Interviewer: The starting design is a 93-residue minibinder against a bacterial PIN domain-containing protein.

Target sequence: MYTLDTNAIIYYLNGDKDAVQFLNKILARPVTLYVSAMVEIELFSSKNVSQIELSNIEAILETTFNVPIDSRVARLAAKLRRDFNIKIPDSAIAATALLTNTTLITRNDKDFRKIPDLKLERI

Starting binder sequence: HHHKSEEERRREYEERRAFQMLMVDEIFRVLDELERELAKAKGEEAEEILELMDKLLDILIKVASYDPSPETGIAELRAELDKVFEEVEKFQQ

Predicted complex (target, then binder):
Amino acid sequence: MYTLDTNAIIYYLNGDKDAVQFLNKILARPVTLYVSAMVEIELFSSKNVSQIELSNIEAILETTFNVPIDSRVARLAAKLRRDFNIKIPDSAIAATALLTNTTLITRNDKDFRKIPDLKLERI
Amino acid sequence: HHHKSEEERRREYEERRAFQMLMVDEIFRVLDELERELAKAKGEEAEEILELMDKLLDILIKVASYDPSPETGIAELRAELDKVFEEVEKFQQ
């Protein structure tokens, strides 16, 4: 079971060989994929997103479980931000992965590695 | 030269996962109680409540990141949590 970071989805959509191979492998099985509401914010915030890109984003999100940033996620994210000096978006994504007890899939794991015992898969 | 059955391994994983999830729920319920007490508290009492909430969040990170695949470790986390719950008792009604 996995939580997807924003950049993992972007690299998949752009045809990155490693991201496509990894995500196609896990999507071939009945596996639960979580996506933080923060990731949705970041994906739909791009100013230069084409209609084709929007359709592809929606198709991926239909295969995932959206996790809201509720009080439990927010309080854990705030703790992670205080303790590890992590930006708000990354803290929300990391809190989501912790509370779902999943491995976070990301390309940019530098800041996430600051969090002890956060399970990471760098693609 | 054989593993536990697939059903046995799945059942044990599910039991550890359930225990882990109950601990997470328990921590958040106590955090909710402490938040209500914090709203009524002043001075040193408020600082003590904030410190207990921070200790609970430290334990939450360990519990949430616990790998239920290993058989060991969850009892140690439970004991750590129970020690903090003992400190919290004076704020519970």

How does it sit?

Designer: Its first two helices lie across a mostly helical patch of the target. Binder residues F28, L60, I61 and A64 cover the target's L76, L80, L98 and L99. Around them, the binder's D25, D32, E35, D54 and D58 form salt bridges with the target's R72, R75, K79 and R82, while R17 and Q20 reach target N101. All structures here are models, and the effects on binding are estimates drawn from them, with no experimental test.

Interviewer: The first round combines D54→W, D58→W and S65→H on helix 2. Both aspartates pair with target K79, D54 also pairs with target R82, and S65 rests against target D117. What happens?

Designer: The predicted effect is strongly negative, and the variant cannot be placed reliably on the target. Trading salt bridges for bulky rings is a plausible cause, but the blame cannot be divided among the three substitutions. The starting design remains the template, the best so far, on which each round builds.

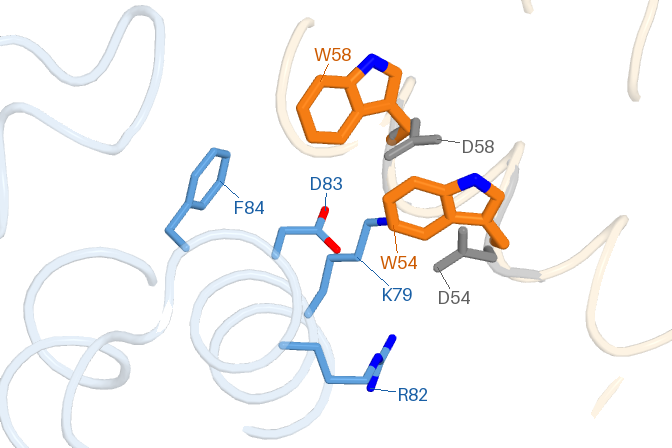
D54→W and D58→W laid onto the earlier design's pose near target K79, R82, D83 and F84, with old side chains gray, new ones orange and target residues blue. Dashes in these pictures mark polar contacts in a single prediction; only those that persist from model to model count as bonds in the text.

Interviewer: What about P70→A, at a loop proline with no stable contact with the target?

Designer: Predicted affinity increases, and this becomes the template. The alanine makes no stable contact either, and the only difference elsewhere is that binder D54 sits near the like-charged target D83, which hardly explains a gain. Removing proline's backbone constraint may let the loop settle differently.

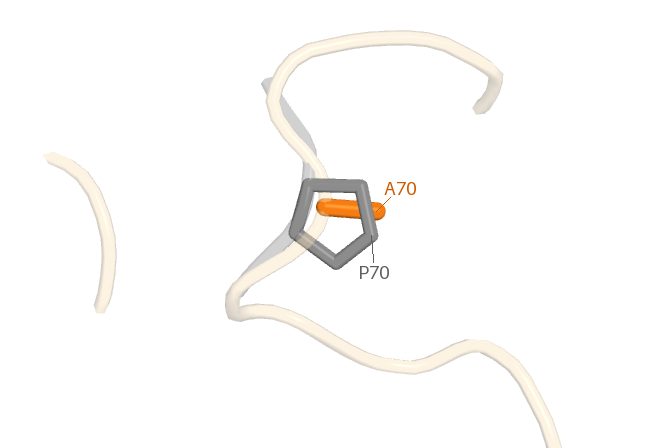
P70→A, with no target residue close enough to be drawn.

Interviewer: F28 on helix 1 lies against target R72 and L99. How does F28→E fare?

Designer: It is predicted to be severely deleterious, leaving no trustworthy binding arrangement. Glutamate might seem a natural partner for arginine, but it probably cannot replace the broad nonpolar surface that the ring offers to the leucine and the arginine's hydrocarbon stem.

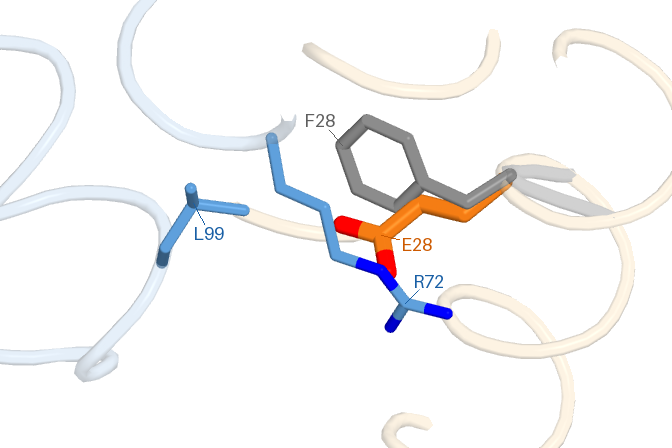
F28→E laid onto the earlier design's pose, beside target R72 and L99.

Interviewer: Next come D32→Q, E35→K and P68→L together. Both acids form salt bridges with target R75, and P68, in a loop, grazes target N101.

Designer: Predicted affinity decreases sharply, and the model no longer settles on a dependable complex. Target R75 loses both acidic partners and is offered a positive charge instead. That could account for much of the loss, though this round cannot separate it from the loop substitution.

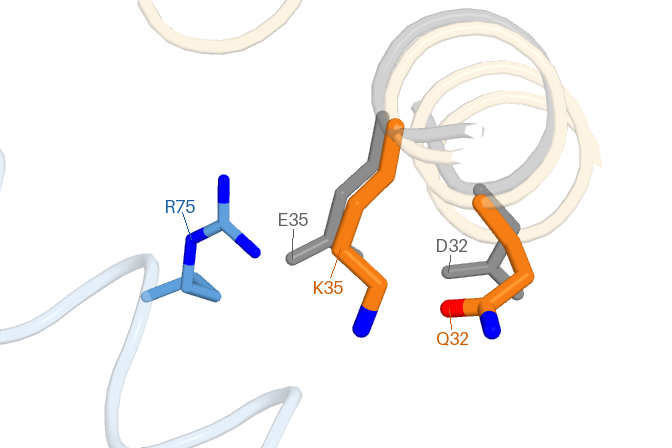
E35→K and D32→Q, shown with target R75.

Interviewer: And E35→N alone, at the glutamate that both leans on target R75 and pairs with its charge?

Designer: That is predicted to be neutral, so the template keeps E35. The asparagine only brushes R75. This particular salt bridge appears dispensable, perhaps because binder D32 is still available to the arginine.

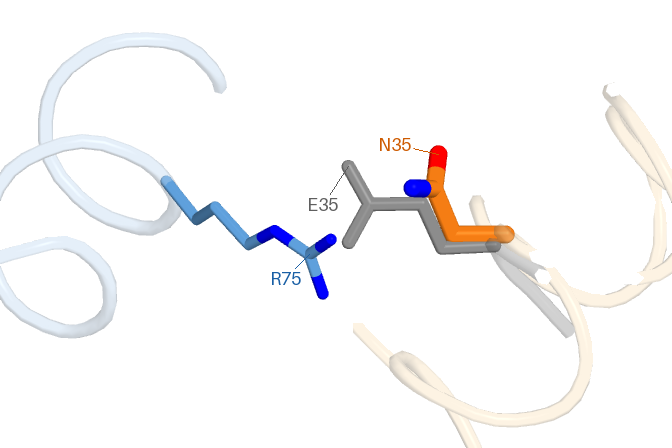
E35→N, shown with target R75.

Interviewer: What if that same partner of target R75 is changed by E35→K, with nothing else altered?

Designer: The predicted effect is negative. The lysine brings a positive charge close to R75, and binder D32 loses its salt bridge to that arginine too. Since asparagine is tolerated, repulsion is a likelier cause than the missing glutamate. The drop is smaller than in the triple substitution, suggesting that D32→Q, P68→L or both add to the damage there.

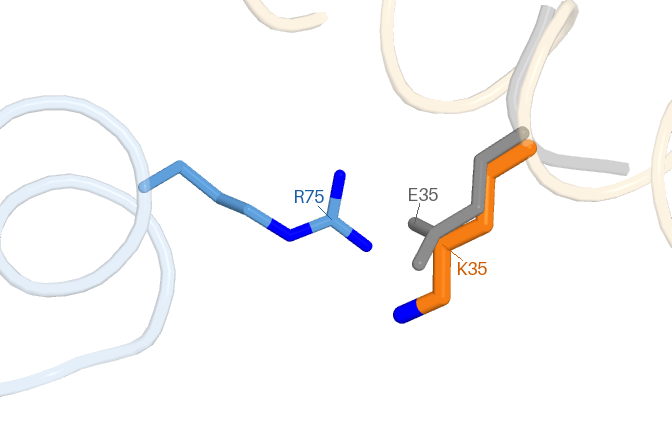
E35→K, shown with target R75.

Interviewer: On helix 2, A64 nestles against target L98. What does A64→W do?

Designer: It is predicted to be highly deleterious, and no convincing placement emerges. The surroundings are hydrophobic, but the helix probably approaches the target too closely here to leave room for an indole ring.

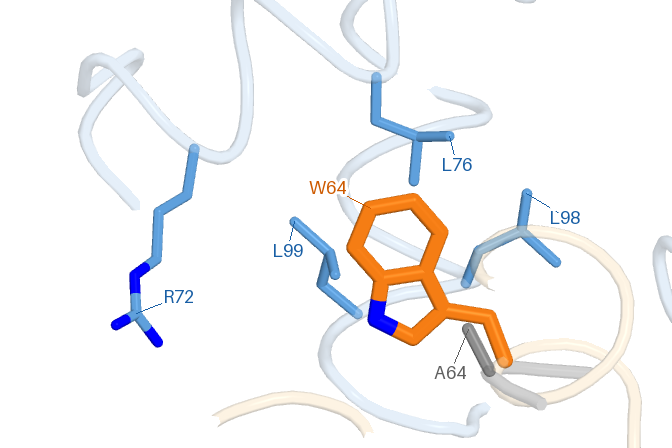
A64→W laid onto the earlier design's pose, among target R72, L76, L98 and L99.

Interviewer: How about A64→L, at the same contact with target L98?

Designer: Predicted affinity decreases, though less than with tryptophan, and the binder's position is again uncertain. The penalty grows with side-chain size, which fits a tight space that alanine already fills. The template keeps A64.

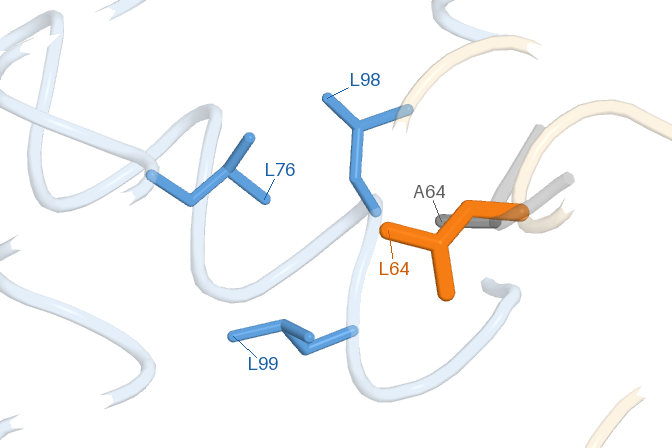
A64→L, shown with target L76, L98 and L99.

Interviewer: F28→L puts an aliphatic side chain where the ring meets target R72 and L99. What is the outcome?

Designer: The predicted effect is large and negative, with no reliable docking. Being hydrophobic seems insufficient here. Leucine is shorter and branched, and may be unable to span both target residues as the flat ring does.

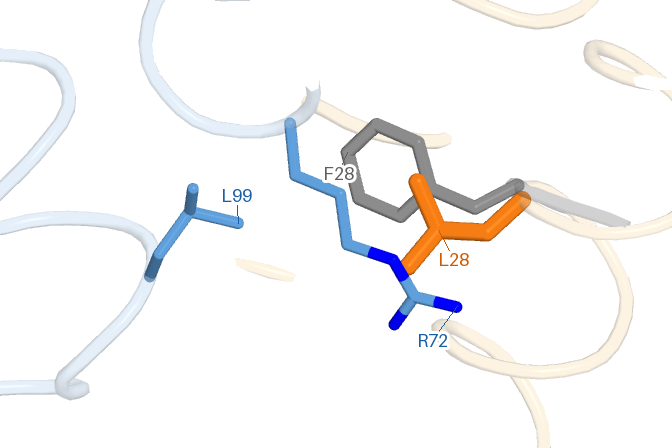
F28→L laid onto the earlier design's pose, beside target R72 and L99.

Interviewer: Then there is F91→V, on helix 3, where the phenylalanine has no lasting contact with the target.

Designer: This is predicted to be beneficial, and it joins P70→A in the template. The valine stays off the target as well, so the contacts offer no explanation. A change in how the binder's own helices fit together is one possibility.

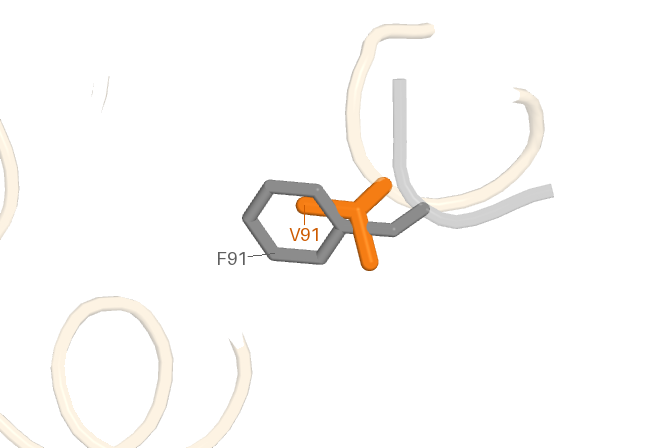
F91→V, with no target residue close enough to be drawn.

Interviewer: What about F28→W, a larger aromatic at the contact with target R72 and L99?

Designer: Predicted affinity decreases steeply, and the model is unsure where the binder belongs. With glutamate, leucine and tryptophan all faring badly, the position seems to need phenylalanine's particular size and shape. Aromatic character alone does not appear to be enough.

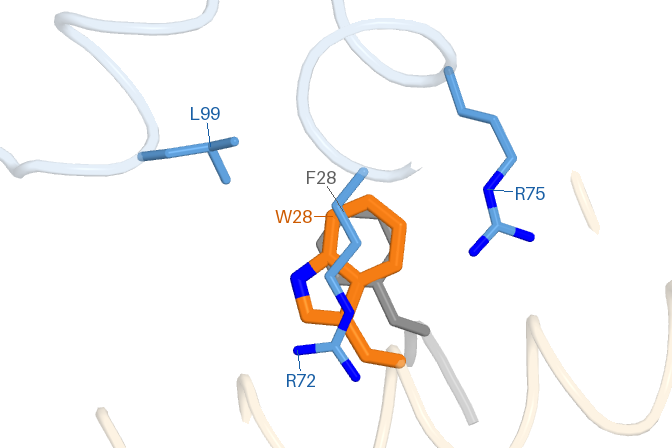
F28→W, shown with target R72, R75 and L99.

Interviewer: Now take E35→D, S65→A and Y66→F together. E35 pairs with target R75, S65 touches target D117, and the loop residue Y66 skims target N101.

Designer: The predicted effect is positive, and all three enter the template. D35 keeps the salt bridge, A65 still touches D117, and F66 still only skims N101. Elsewhere, binder P68 settles against N101, while binder D32 loses its bridge to R75. Shortening the acid and shedding hydroxyl groups may allow a snugger fit, but no single substitution can be credited.

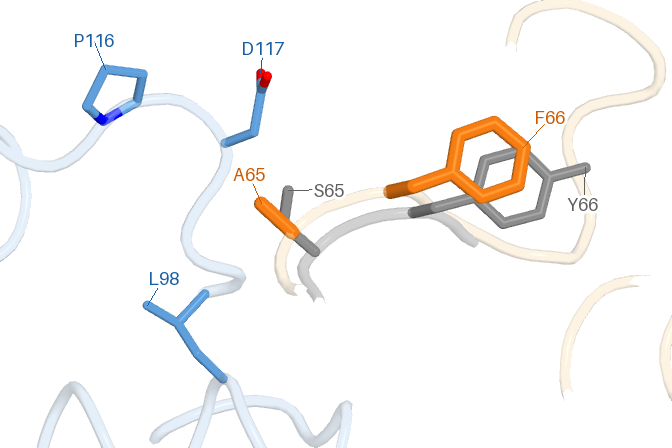
S65→A and Y66→F, shown with target L98, P116 and D117.

Interviewer: V24, on helix 1, makes only glancing contact with target L99. How does V24→S turn out?

Designer: It is predicted to be strongly deleterious and is dropped. The serine has no stable target contact, binder P68 comes away from target N101, and binder I61 picks up target L76. Those shifts hardly explain so large a loss. Valine may help seal the hydrophobic patch or support the neighboring F28, tasks a small polar residue would do poorly.

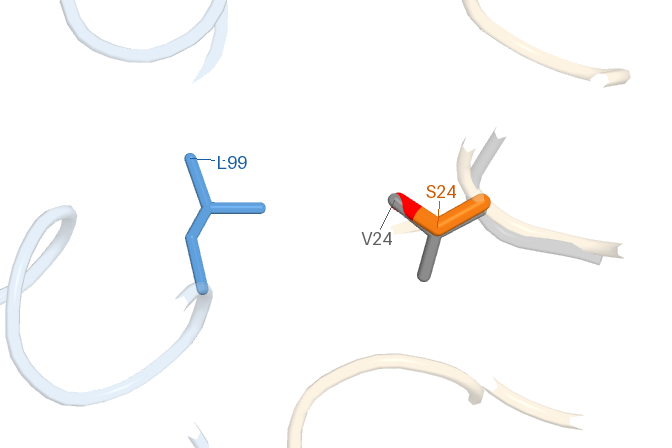
V24→S, shown with target L99.

Interviewer: L60, on helix 2, sits against target L76. What happens with L60→R?

Designer: Predicted affinity decreases greatly, and no credible complex forms in the model. The substitution probably breaks a contact between leucines while pushing a positive charge toward a surface already lined by target R72, R75 and K79.

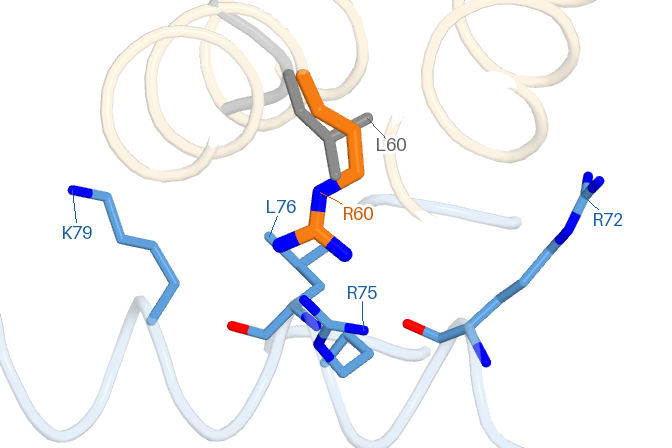
L60→R laid onto the earlier design's pose, near target R72, R75, L76 and K79.

Interviewer: And F28→A, which trims the side chain facing target R72 and L99 to a methyl group?

Designer: The predicted effect is strongly negative, with the placement once more in doubt. Alanine adds neither charge nor bulk, so the likely cause is losing the ring itself. That agrees with the other substitutions here, none of which seems to reproduce its fit.

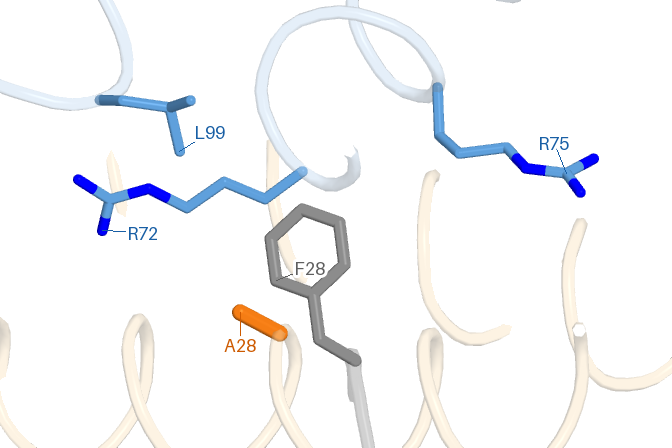
F28→A, shown with target R72, R75 and L99.

Interviewer: E80→K reverses a charge on the binder's helix 3, at a residue that makes no consistent contact with the target. What follows?

Designer: Predicted affinity increases, and the substitution is carried forward. K80 does not engage the target itself. However, binder I61 and K62 now touch target D117, K62 forming a salt bridge with it, while binder P68 leaves target N101. The benefit looks indirect, perhaps because the altered charge balance frees K62 to reach the aspartate.

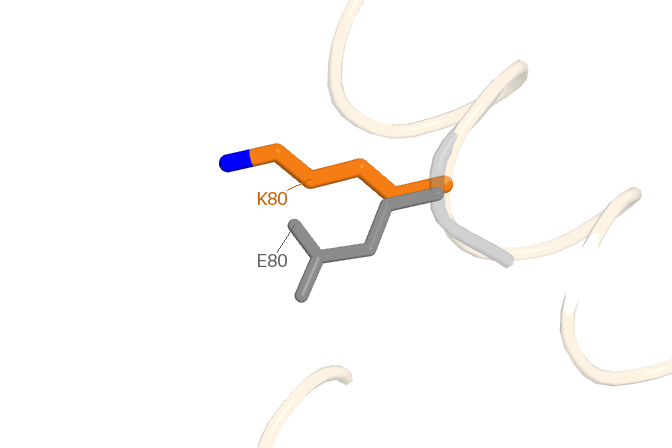
E80→K, with no target residue close enough to be drawn.

Interviewer: What about V30→T, on helix 1, where the valine has no regular contact with the target?

Designer: It is predicted to be neutral, and the template keeps valine. Threonine also stays clear of the target, and its similar branched shape probably disturbs little.

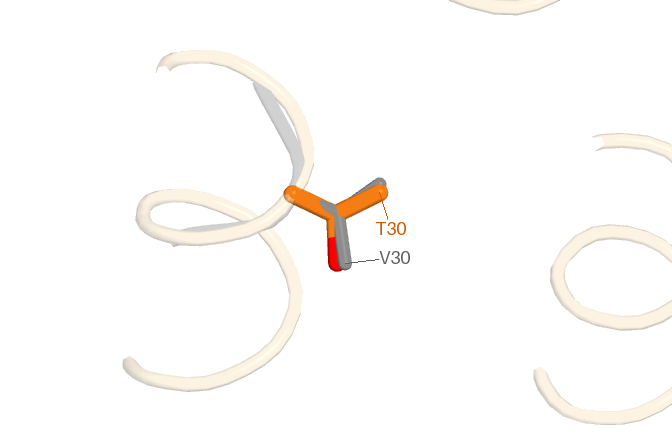
V30→T, with no target residue close enough to be drawn.

Interviewer: Which design comes out best overall?

Designer: The one carrying E35→D, S65→A, Y66→F, P70→A, E80→K and F91→V. Its predicted binding is far better than the starting design's, and its interface is modeled with confidence.

Final binder sequence: HHHKSEEERRREYEERRAFQMLMVDEIFRVLDELDRELAKAKGEEAEEILELMDKLLDILIKVAAFDPSAETGIAELRAKLDKVFEEVEKVQQ

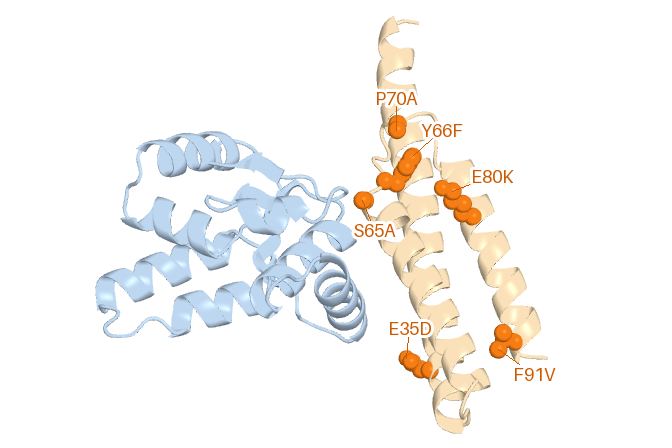
The whole final complex, with the target pale blue, the binder pale orange and the side chains that differ from the start as orange spheres.

Interviewer: So what does this target want from a binder?

Designer: The predictions favor a closely fitted nonpolar center. That means phenylalanine at binder position 28 against target R72 and L99, with valine nearby at 24, leucine at 60 against target L76, and a small alanine at 64 against target L98. Binder L57 and I61 extend that surface over target K79, and I61 over target L80, though neither is varied.

Around the center, they favor complementary charges: binder D25 for target R72, D54 and D58 for target K79, and K62 for target D117. Those pairings are seen in the model without being tested singly. Binder position 35, facing target R75, accepts an acid or a neutral asparagine. At the edge, binder R17 and the backbone of A64 and F66 meet target N101, and substitutions away from the interface can help too.

The predictions argue against replacing F28, enlarging A64, putting a small polar residue at 24, or pointing positive charge at the target's basic patch from position 35 or 60.